# Antibody Fv variants against the DNA polymerase III chi subunit

The starting design is an antibody Fv modelled with both chains against the chi subunit of bacterial DNA polymerase III.

Target: MTRVDFYFNADDKAEVARKLAAKAYQAGQCALLYTADERLAGELDEGLWTAQPLAFIPHVRCGHPQAAATPILIGASDEGLKTHDLLINLADERPPQFSRFERLIEIVSRDPADRERARERYRFYQERGYPLHNVDLDKKNSR

Starting design: VH: QVQLVQSGAEVKKPGASVKVSCKAFGYTFTGYAIHWVRQAPGQGLEWVGWIRPLLNLTNYAQKFQGRVTMTRDTSISTAYMELSRLRSDDTAVYYCARVSQSYISFDIWGQGTMVTVSS VL: DIQMTQSPSSVSASVGDRVTIACRASESILTQLNWYQQRPGKAPQLLIYAASFLESGVPSRFSGSGSGTDFTLTINSLQPEDFATYYCQQGDNVPVTFGGGTKLEIK

In silico complex, binder last:
Amino acid sequence: MTRVDFYFNADDKAEVARKLAAKAYQAGQCALLYTADERLAGELDEGLWTAQPLAFIPHVRCGHPQAAATPILIGASDEGLKTHDLLINLADERPPQFSRFERLIEIVSRDPADRERARERYRFYQERGYPLHNVDLDKKNSR
Amino acid sequence: QVQLVQSGAEVKKPGASVKVSCKAFGYTFTGYAIHWVRQAPGQGLEWVGWIRPLLNLTNYAQKFQGRVTMTRDTSISTAYMELSRLRSDDTAVYYCARVSQSYISFDIWGQGTMVTVSS
Amino acid sequence: DIQMTQSPSSVSASVGDRVTIACRASESILTQLNWYQQRPGKAPQLLIYAASFLESGVPSRFSGSGSGTDFTLTINSLQPEDFATYYCQQGDNVPVTFGGGTKLEIK
């Protein structure tokens, strides 16, 4: 059953998602950065090129001929995927294929409207008995 | 049952190479990364690196760059770790471990392979 | 690299005791902390993943807590089979790093 982690208090969702994808790749995991917004997909794609000065993170858009051989994907489709390690949601809706993945990460910004939409998704997972875990991004600095 | 079975103990001289095998049973080998972790006698655990068998991708700890090579044979569900230019402080038990698909946790471990490097 | 510090390095306890082992990360790893048990001559075994989730088949007397940099493993009502070495491990970043271990010995 998919484990659902809510990462809340994000200042920049795309930056959080790119960092999580980079960590997944460096640890041998595959990830889908979920968005149906082509502008955001382009921003994520460009950001992964520049996120690590000495690191190349292999990534392609969904539907690319190399998608099945690429550890990091960006888009709204899991077609052709051979492994379903990690789904990182950047949309404001629940990804319809989320239950095919071992882990779903929801990212919640500080914006009140975003928090309200995230509460709806949280309630959906909670009511259906998915394991839920809250991760507070404000605790990154343990002083 | 899900398990990882490693090759037997090895005794090597300094400057030699060793290749340890790790055969997977009871799960889809290509669905998970395999990490290698070593433990010197009486000491803690040290990460060596990983291989993702489906994609044939690898990542090695900086300490082992240039001396370690991780490979696999998907037809026999087996991962390999080769360590070259051995020295006495490479004496350790070498473990292969399966990483959980969703977390960087080692949920299945091989039994370990003792590698002894002595003059 | 994220350094993991375990304390104490060893502890003596009796069957039935409650034992708490601490693990501290040099920087926040959020909840990406795992615990392992290693019996003498055996491979490590996963006990707790993501700070607080019990691995399948692990007795409920084991529990984990914490986030950020400070984590604990608690063993309630210690059993004879629990005398082993315990390791924490961060899964937040590469290189993957382990604590130095805590040896739990019978008093």
């Amino acid at each position: 059953m998919t484990r659902v982690d809510f990462y809340f208090n994000a200042d920049d969702k795309a930056e959080v998602a790119r960092k999580l994808a980079a960590k997944a790749y460096q640890a041998g995991q595959c990830a889908l950065l979920y968005t149906a917004d082509e502008r955001l997909a382009g921003e994520l794609d460009e950001g992964l090129w520049t996120a690590q000065p000495l690191a190349f993170i292999p990534h392609v858009r969904c539907g690319h001929p190399q998608a099945a051989a690429t550890p990091i994907l960006i888009g709204a489709s899991d077609e052709g995927l051979k492994t379903h390690d990690l789904l990182i949601n950047l949309a404001d809706e629940r990804p319809p294929q989320f239950s095919r993945f071992e882990r779903l990460i929801e990212i919640v910004s500080r914006d009140p409207a975003d928090r309200e939409r995230a509460r709806e998704r949280y309630r959906f997972y909670q009511e259906r008995g998915y394991p839920l875990h809250n991760v507070d991004l404000d605790k990154k600095n343990s002083r | 049952q899900v398990q990882l079975v490693q090759s037997g103990a090895e005794v090597k001289k300094p400057g030699a190479s060793v290749k340890v095998s790790c055969k997977a049973f009871g799960y889809t080998f290509t669905g998970y990364a395999i990490h290698w972790v070593r433990q010197a006698p009486g000491q803690g655990l040290e990460w060596v690196g990983w291989i993702r068998p489906l994609l044939n991708l690898t990542n090695y700890a900086q300490k082992f760059q240039g001396r370690v090579t991780m490979t696999r044979d998907t037809s026999i569900s087996t991962a390999y770790m080769e360590l070259s230019r051995l020295r006495s402080d490479d004496t350790a038990v070498y473990y292969c471990a399966r990483v959980s698909q969703s977390y960087i946790s080692f949920d299945i471990w091989g039994q370990g392979t003792m590698v002894t490097v002595s003059s | 690299d994220i350094q993991m510090t375990q304390s104490p390095s060893s502890v003596s306890a009796s069957v039935g005791d409650r034992v708490t082992i601490a693990c501290r990360a040099s920087e926040s790893i959020l909840t990406q902390l795992n615990w392992y048990q290693q019996r003498p001559g055996k491979a490590p075994q996963l006990l707790i993943y993501a700070a607080s989730f019990l691995e399948s088949g692990v007795p409920s007397r084991f529990s984990g807590s914490g986030s950020g940099t400070d984590f604990t493993l608690t063993i309630n009502s210690l059993q004879p089979e629990d005398f082993a070495t315990y390791y924490c491990q961060q899964g937040d970043n590469v290189p993957v790093t382990f604590g130095g271990g805590t040896k739990l010995e019978i008093k």

Numbering runs sequentially along each chain and follows no antibody scheme. All structures and binding changes here come from computation, and none is confirmed by measurement.

Heavy His35, Trp50, Arg52 and Asn59 hydrogen-bond to the backbone of target Gln26 through Gly28. Heavy CDR3 reaches target Arg3, Gln29, Glu102 and Arg103, while the light chain meets target Arg3, Lys23 and the stretch from His133 onward. Each round applies one or more swaps to the current lead, the best design so far.

## The rim of the interface

Round 1 swaps heavy Leu55 to Asp and light Asp92 to Glu. The leucine rests on target Ala69 and Pro71, and light Asp92 forms a salt bridge with target Lys23. Our model estimates that the pair greatly diminishes binding, so the starting design stays. The variant cannot be placed reliably on the target. Putting a charge against a nonpolar patch is a plausible cost, but neither swap is tested alone.

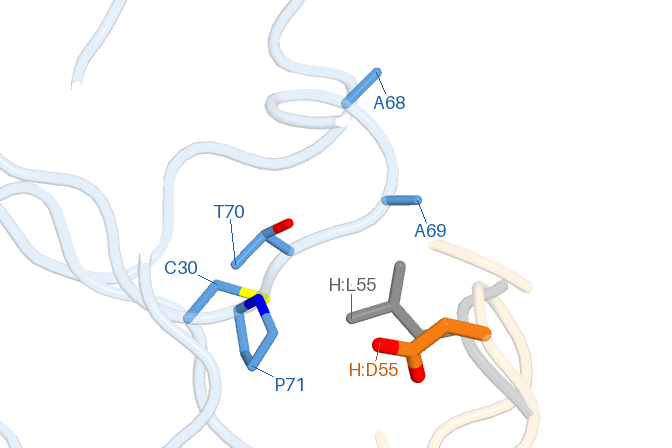
Heavy Leu55 to Asp, overlaid on the earlier pose near target Ala69 and Pro71, with the old side chain gray, the new one orange and target residues blue. These views use one predicted model apiece and draw its polar contacts as dashes; a bond that most other predictions lack is treated as absent in the text.

Round 2 swaps heavy Gly31 to Asp and light Ser52 to Asp. The glycine grazes target Thr83 and Asp85, and the serine has no lasting contact. With both swaps, engagement is predicted to be enhanced, and this variant becomes the current lead. Heavy Asp31 still only grazes its neighbours, light Asp52 brushes target His133, and heavy Gln101 gains a hydrogen bond to target Asp85. Better polar complementarity may explain the gain, though the credit cannot be divided.

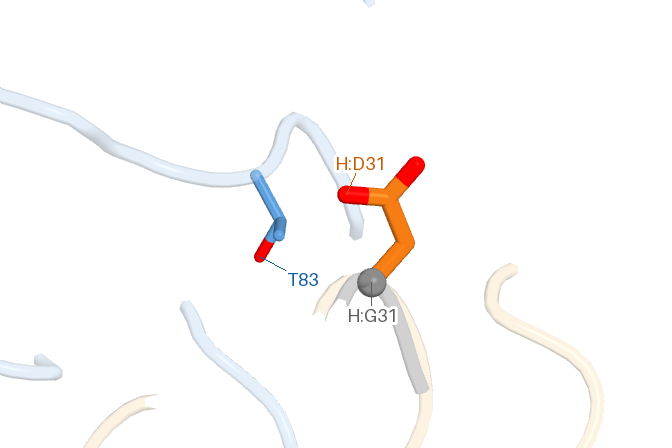
Heavy Gly31 to Asp beside target Thr83.

## The heavy-chain loops

Round 3 swaps heavy Asp31 to Ser and heavy Ser102 to His. Asp31 lies at the fringe of target Thr83 and Asp85, while Ser102 sits against target Glu102 and Arg103. For this pair, predicted binding is much lower, and both swaps are dropped. No dependable pose emerges. A histidine ring may be too large for the serine's space, although the change at heavy position 31 could also contribute.

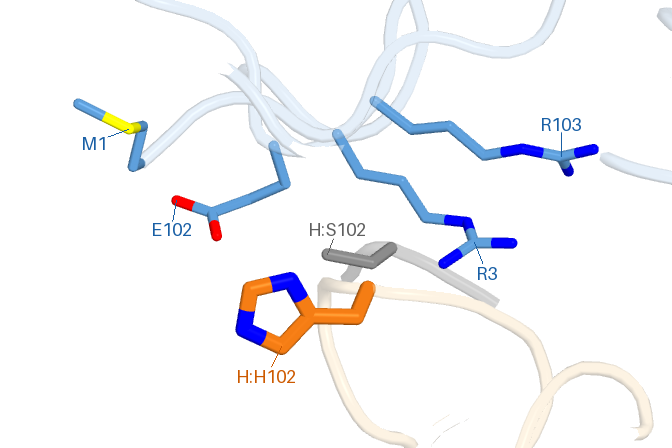
Heavy Ser102 to His near target Arg3, Glu102 and Arg103.

Round 4 swaps heavy Asp31 to Thr and heavy Arg52 to Asn. Asp31 skims target Thr83 and Asp85, whereas Arg52 hydrogen-bonds to the target's Gly28 backbone and Thr83 and forms a salt bridge with its Asp85. Following these swaps, the binder is expected to bind far less tightly, so the current lead stands.

Heavy Thr31 now leans on target Thr83, and heavy Asn52 keeps only the backbone bond. Contacts also shift around heavy Ile104 and light CDR1. The missing salt bridge is a likely cause, since a short, neutral amide cannot replace it, but the round does not isolate that swap.

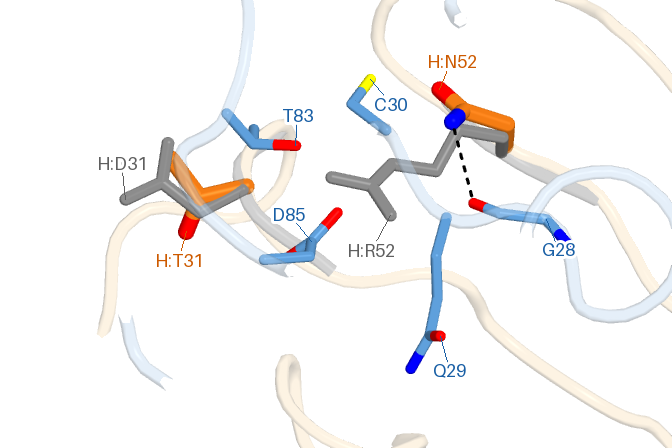
Heavy Arg52 to Asn and heavy Asp31 to Thr, with target Gly28, Thr83 and Asp85.

Round 5 swaps heavy Ile104 to Val, where the isoleucine touches target Ala27 and Gln29. The modelled complex suggests that this tightens binding, and the swap joins the current lead. Valine retains only the Ala27 contact. Heavy Tyr103 gains a backbone hydrogen bond to target Gln29, while light Ser28 loses a bond to the backbone of target Lys140. Trimming one carbon may let the heavy loop settle better against target Gln29.

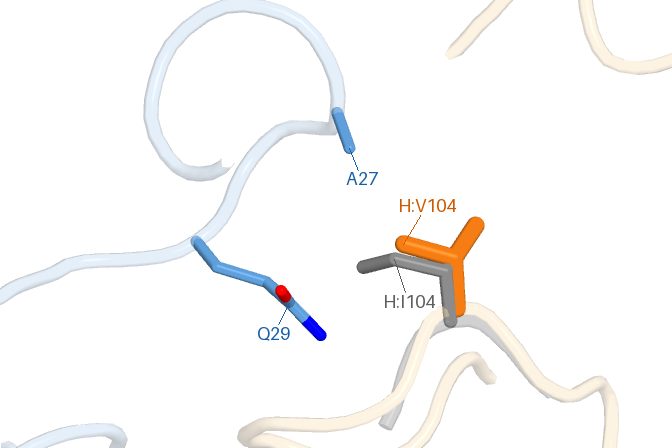
Heavy Ile104 to Val beside target Ala27 and Gln29.

Round 6 swaps heavy Val99 to Leu. The valine makes no persistent contact with the target. Our model estimates that the swap boosts binding, and it is carried forward. Leucine reaches target Gly28, probably filling space beside a residue that has no side chain. Elsewhere, heavy Ser102 gains contact with target Glu102, and light Ser28 and Asp92 add backbone hydrogen bonds to target Lys140 and Lys23, respectively.

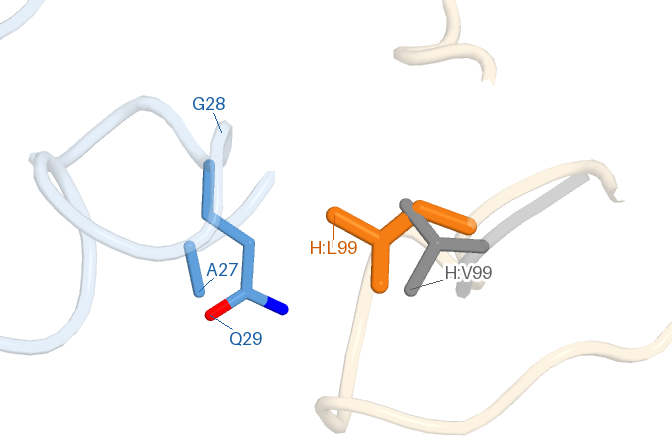
Heavy Val99 to Leu near target Ala27, Gly28 and Gln29.

## Aromatic and polar contacts across both chains

Round 7 swaps light Phe53 to Leu. The ring lies against target Arg3, Pro131 and His133. With leucine there, engagement is predicted to be preserved, and the current lead is unchanged. Leucine keeps only the His133 contact, light Thr31 also meets that histidine, and heavy Ser102 and light Asp92 give up their round 6 gains. The ring's wider coverage appears dispensable.

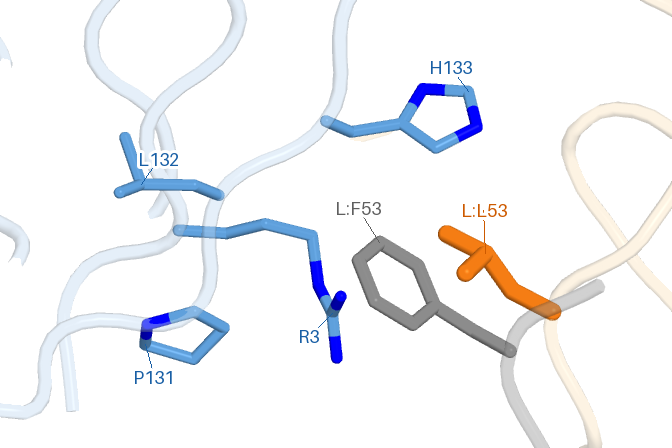
Light Phe53 to Leu with target Arg3, Pro131 and His133.

Round 8 swaps heavy Gln101 to Lys. The glutamine hydrogen-bonds to target Asp85 and also touches target Glu102. For this swap, computed binding is about steady, so glutamine stays. Lysine touches both acids but trades the Asp85 bond for a backbone bond to target Gln29. It forms no salt bridge, which may be why the added charge brings nothing.

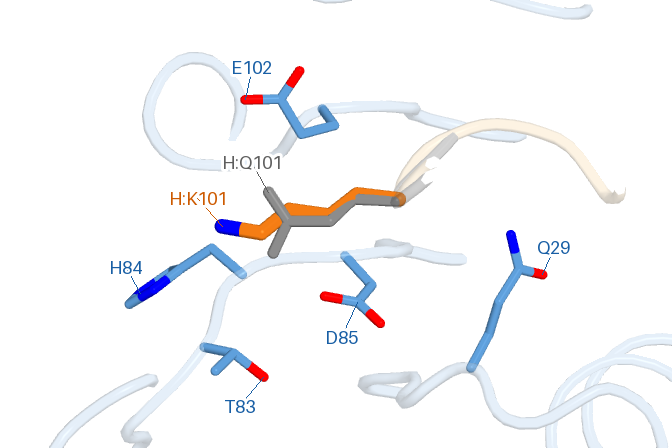
Heavy Gln101 to Lys among target Gln29, Asp85 and Glu102.

Round 9 swaps heavy Trp50 to Leu and light Asp92 to Phe. The tryptophan covers target Gln26 through Gly28 and bonds to the Gln26 backbone, while the aspartate now pairs with target Lys23 and Lys140. Following these swaps, the binder is expected to hold much less tightly, and neither is kept. The model finds no trustworthy pose. Leucine lacks the indole's breadth and hydrogen-bond donor, and phenylalanine cannot form salt bridges, so either loss could be responsible.

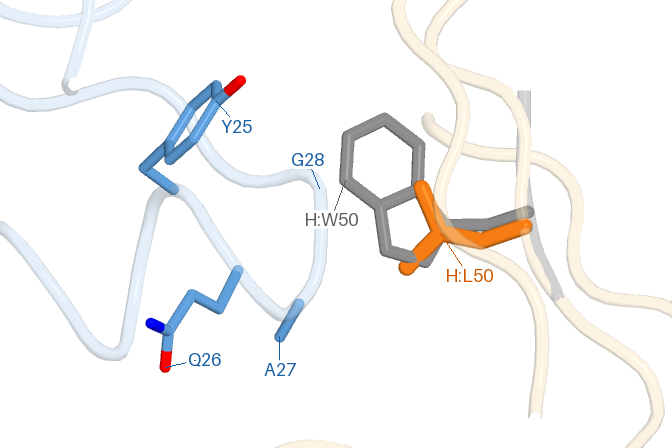
Heavy Trp50 to Leu, overlaid on the earlier pose beside target Tyr25 through Gly28.

Round 10 swaps light Leu30 to Glu. The leucine nestles among target Val135, Leu137, Lys139 and Lys140. The modelled complex suggests essentially no change in binding, and leucine remains. Glutamate still touches target Val135, hydrogen-bonds to target Tyr7 and forms a salt bridge with target Lys140. Meanwhile, heavy Ser100 and Ser102 lose backbone bonds to target Gln29 and Arg103, so gains and losses may cancel.

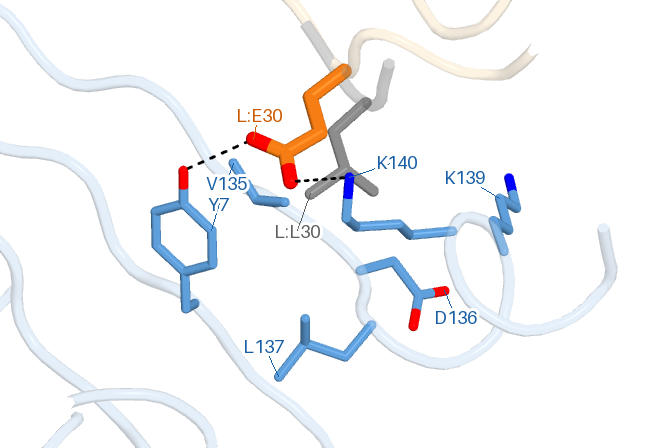
Light Leu30 to Glu near target Tyr7, Val135, Leu137 and Lys140.

Round 11 swaps heavy Gln101 to Arg, replacing the glutamine that lies against target Asp85 and Glu102. Our model estimates that binding hardly changes, and the current lead holds. Arginine forms a salt bridge with target Glu102 but lacks the hydrogen bond to target Asp85. Together with round 8, this suggests that several long polar side chains serve about equally here.

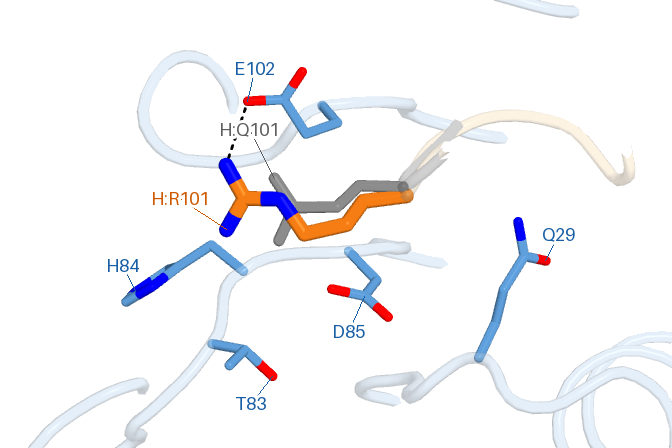
Heavy Gln101 to Arg with target Asp85 and Glu102.

Round 12 swaps light Tyr49 to His and light Asp52 to Ala. The framework tyrosine hydrogen-bonds to target Arg3, and the aspartate by now bonds to target His133. With both swaps, predicted engagement is roughly preserved, and neither is adopted. Histidine only brushes target Arg3, and alanine has no stable contact. Light Thr31 picks up a hydrogen bond to target His133, and heavy Ser102 one to the target's Glu102 backbone, which may compensate.

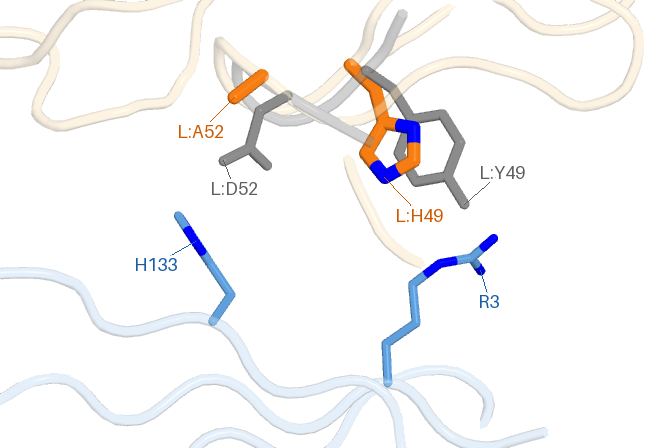
Light Tyr49 to His and light Asp52 to Ala beside target Arg3 and His133.

## Heavy CDR2 and light CDR3

Round 13 swaps heavy Arg52 to Trp. The arginine links the backbone of target Gly28 with the charge of target Asp85. For this swap, predicted binding is lower, so arginine stays. Tryptophan spreads over target Tyr25, Gly28, Gln29, Cys30 and Pro71 but makes neither polar interaction. Heavy Leu57 also loses target Pro71, and heavy Ser102 loses target Arg103. The broader packing apparently cannot repay these losses.

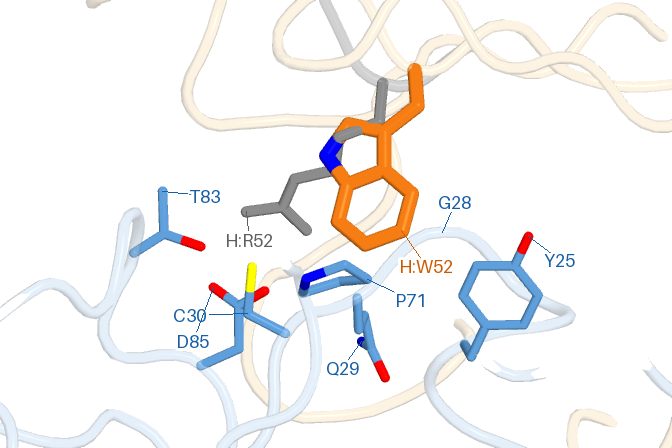
Heavy Arg52 to Trp among target Tyr25, Gly28, Pro71 and Asp85.

Round 14 swaps heavy Arg52 to Lys and light Asp92 to Lys. The arginine pairs with target Asp85, and the aspartate with target Lys23 and Lys140. Following these swaps, the binder is expected to bind far more weakly, and the current lead is retained. No reliable pose is available to inspect. The light-chain lysine may repel the target's lysines, and the heavy-chain lysine may miss arginine's bonding geometry, but their shares are unknown.

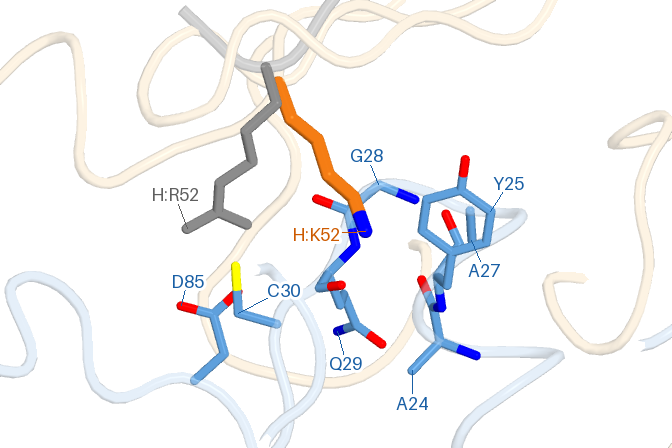
Heavy Arg52 to Lys, overlaid on the earlier pose near target Gly28 and Asp85.

## The whole interface

The best design is the round 6 variant, carrying heavy Gly31 to Asp, heavy Val99 to Leu, heavy Ile104 to Val and light Ser52 to Asp. Its predicted binding is far better than the start's, and its interface is modelled with confidence.

Final design: VH: QVQLVQSGAEVKKPGASVKVSCKAFGYTFTDYAIHWVRQAPGQGLEWVGWIRPLLNLTNYAQKFQGRVTMTRDTSISTAYMELSRLRSDDTAVYYCARLSQSYVSFDIWGQGTMVTVSS VL: DIQMTQSPSSVSASVGDRVTIACRASESILTQLNWYQQRPGKAPQLLIYAADFLESGVPSRFSGSGSGTDFTLTINSLQPEDFATYYCQQGDNVPVTFGGGTKLEIK

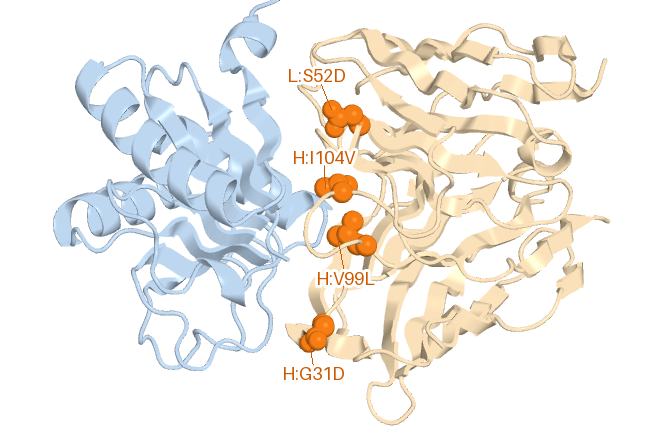
The final complex, with the target pale blue, the binder pale orange and side chains that differ from the start as orange spheres.

The predictions favor a close nonpolar fit around target Ala27 and Gly28, with leucine at heavy 99 and valine at heavy 104, and arginine at heavy 52 to join the target backbone to target Asp85. Single swaps support each of these. Paired swaps point less firmly to tryptophan at heavy 50, a nonpolar side chain at heavy 55, a small one at heavy 102, aspartate at light 92 facing the target's lysines, and aspartates at heavy 31 and light 52, although the latter can be lost along with light Tyr49 at little predicted cost.

Heavy 101 and light 30, 49 and 53 tolerate the alternatives tried. The predictions argue against trading heavy Arg52's polar bonds for bulk and, more tentatively, against charge beside target Pro71, crowding at target Glu102 and Arg103, or a nonpolar or positive side chain at light 92.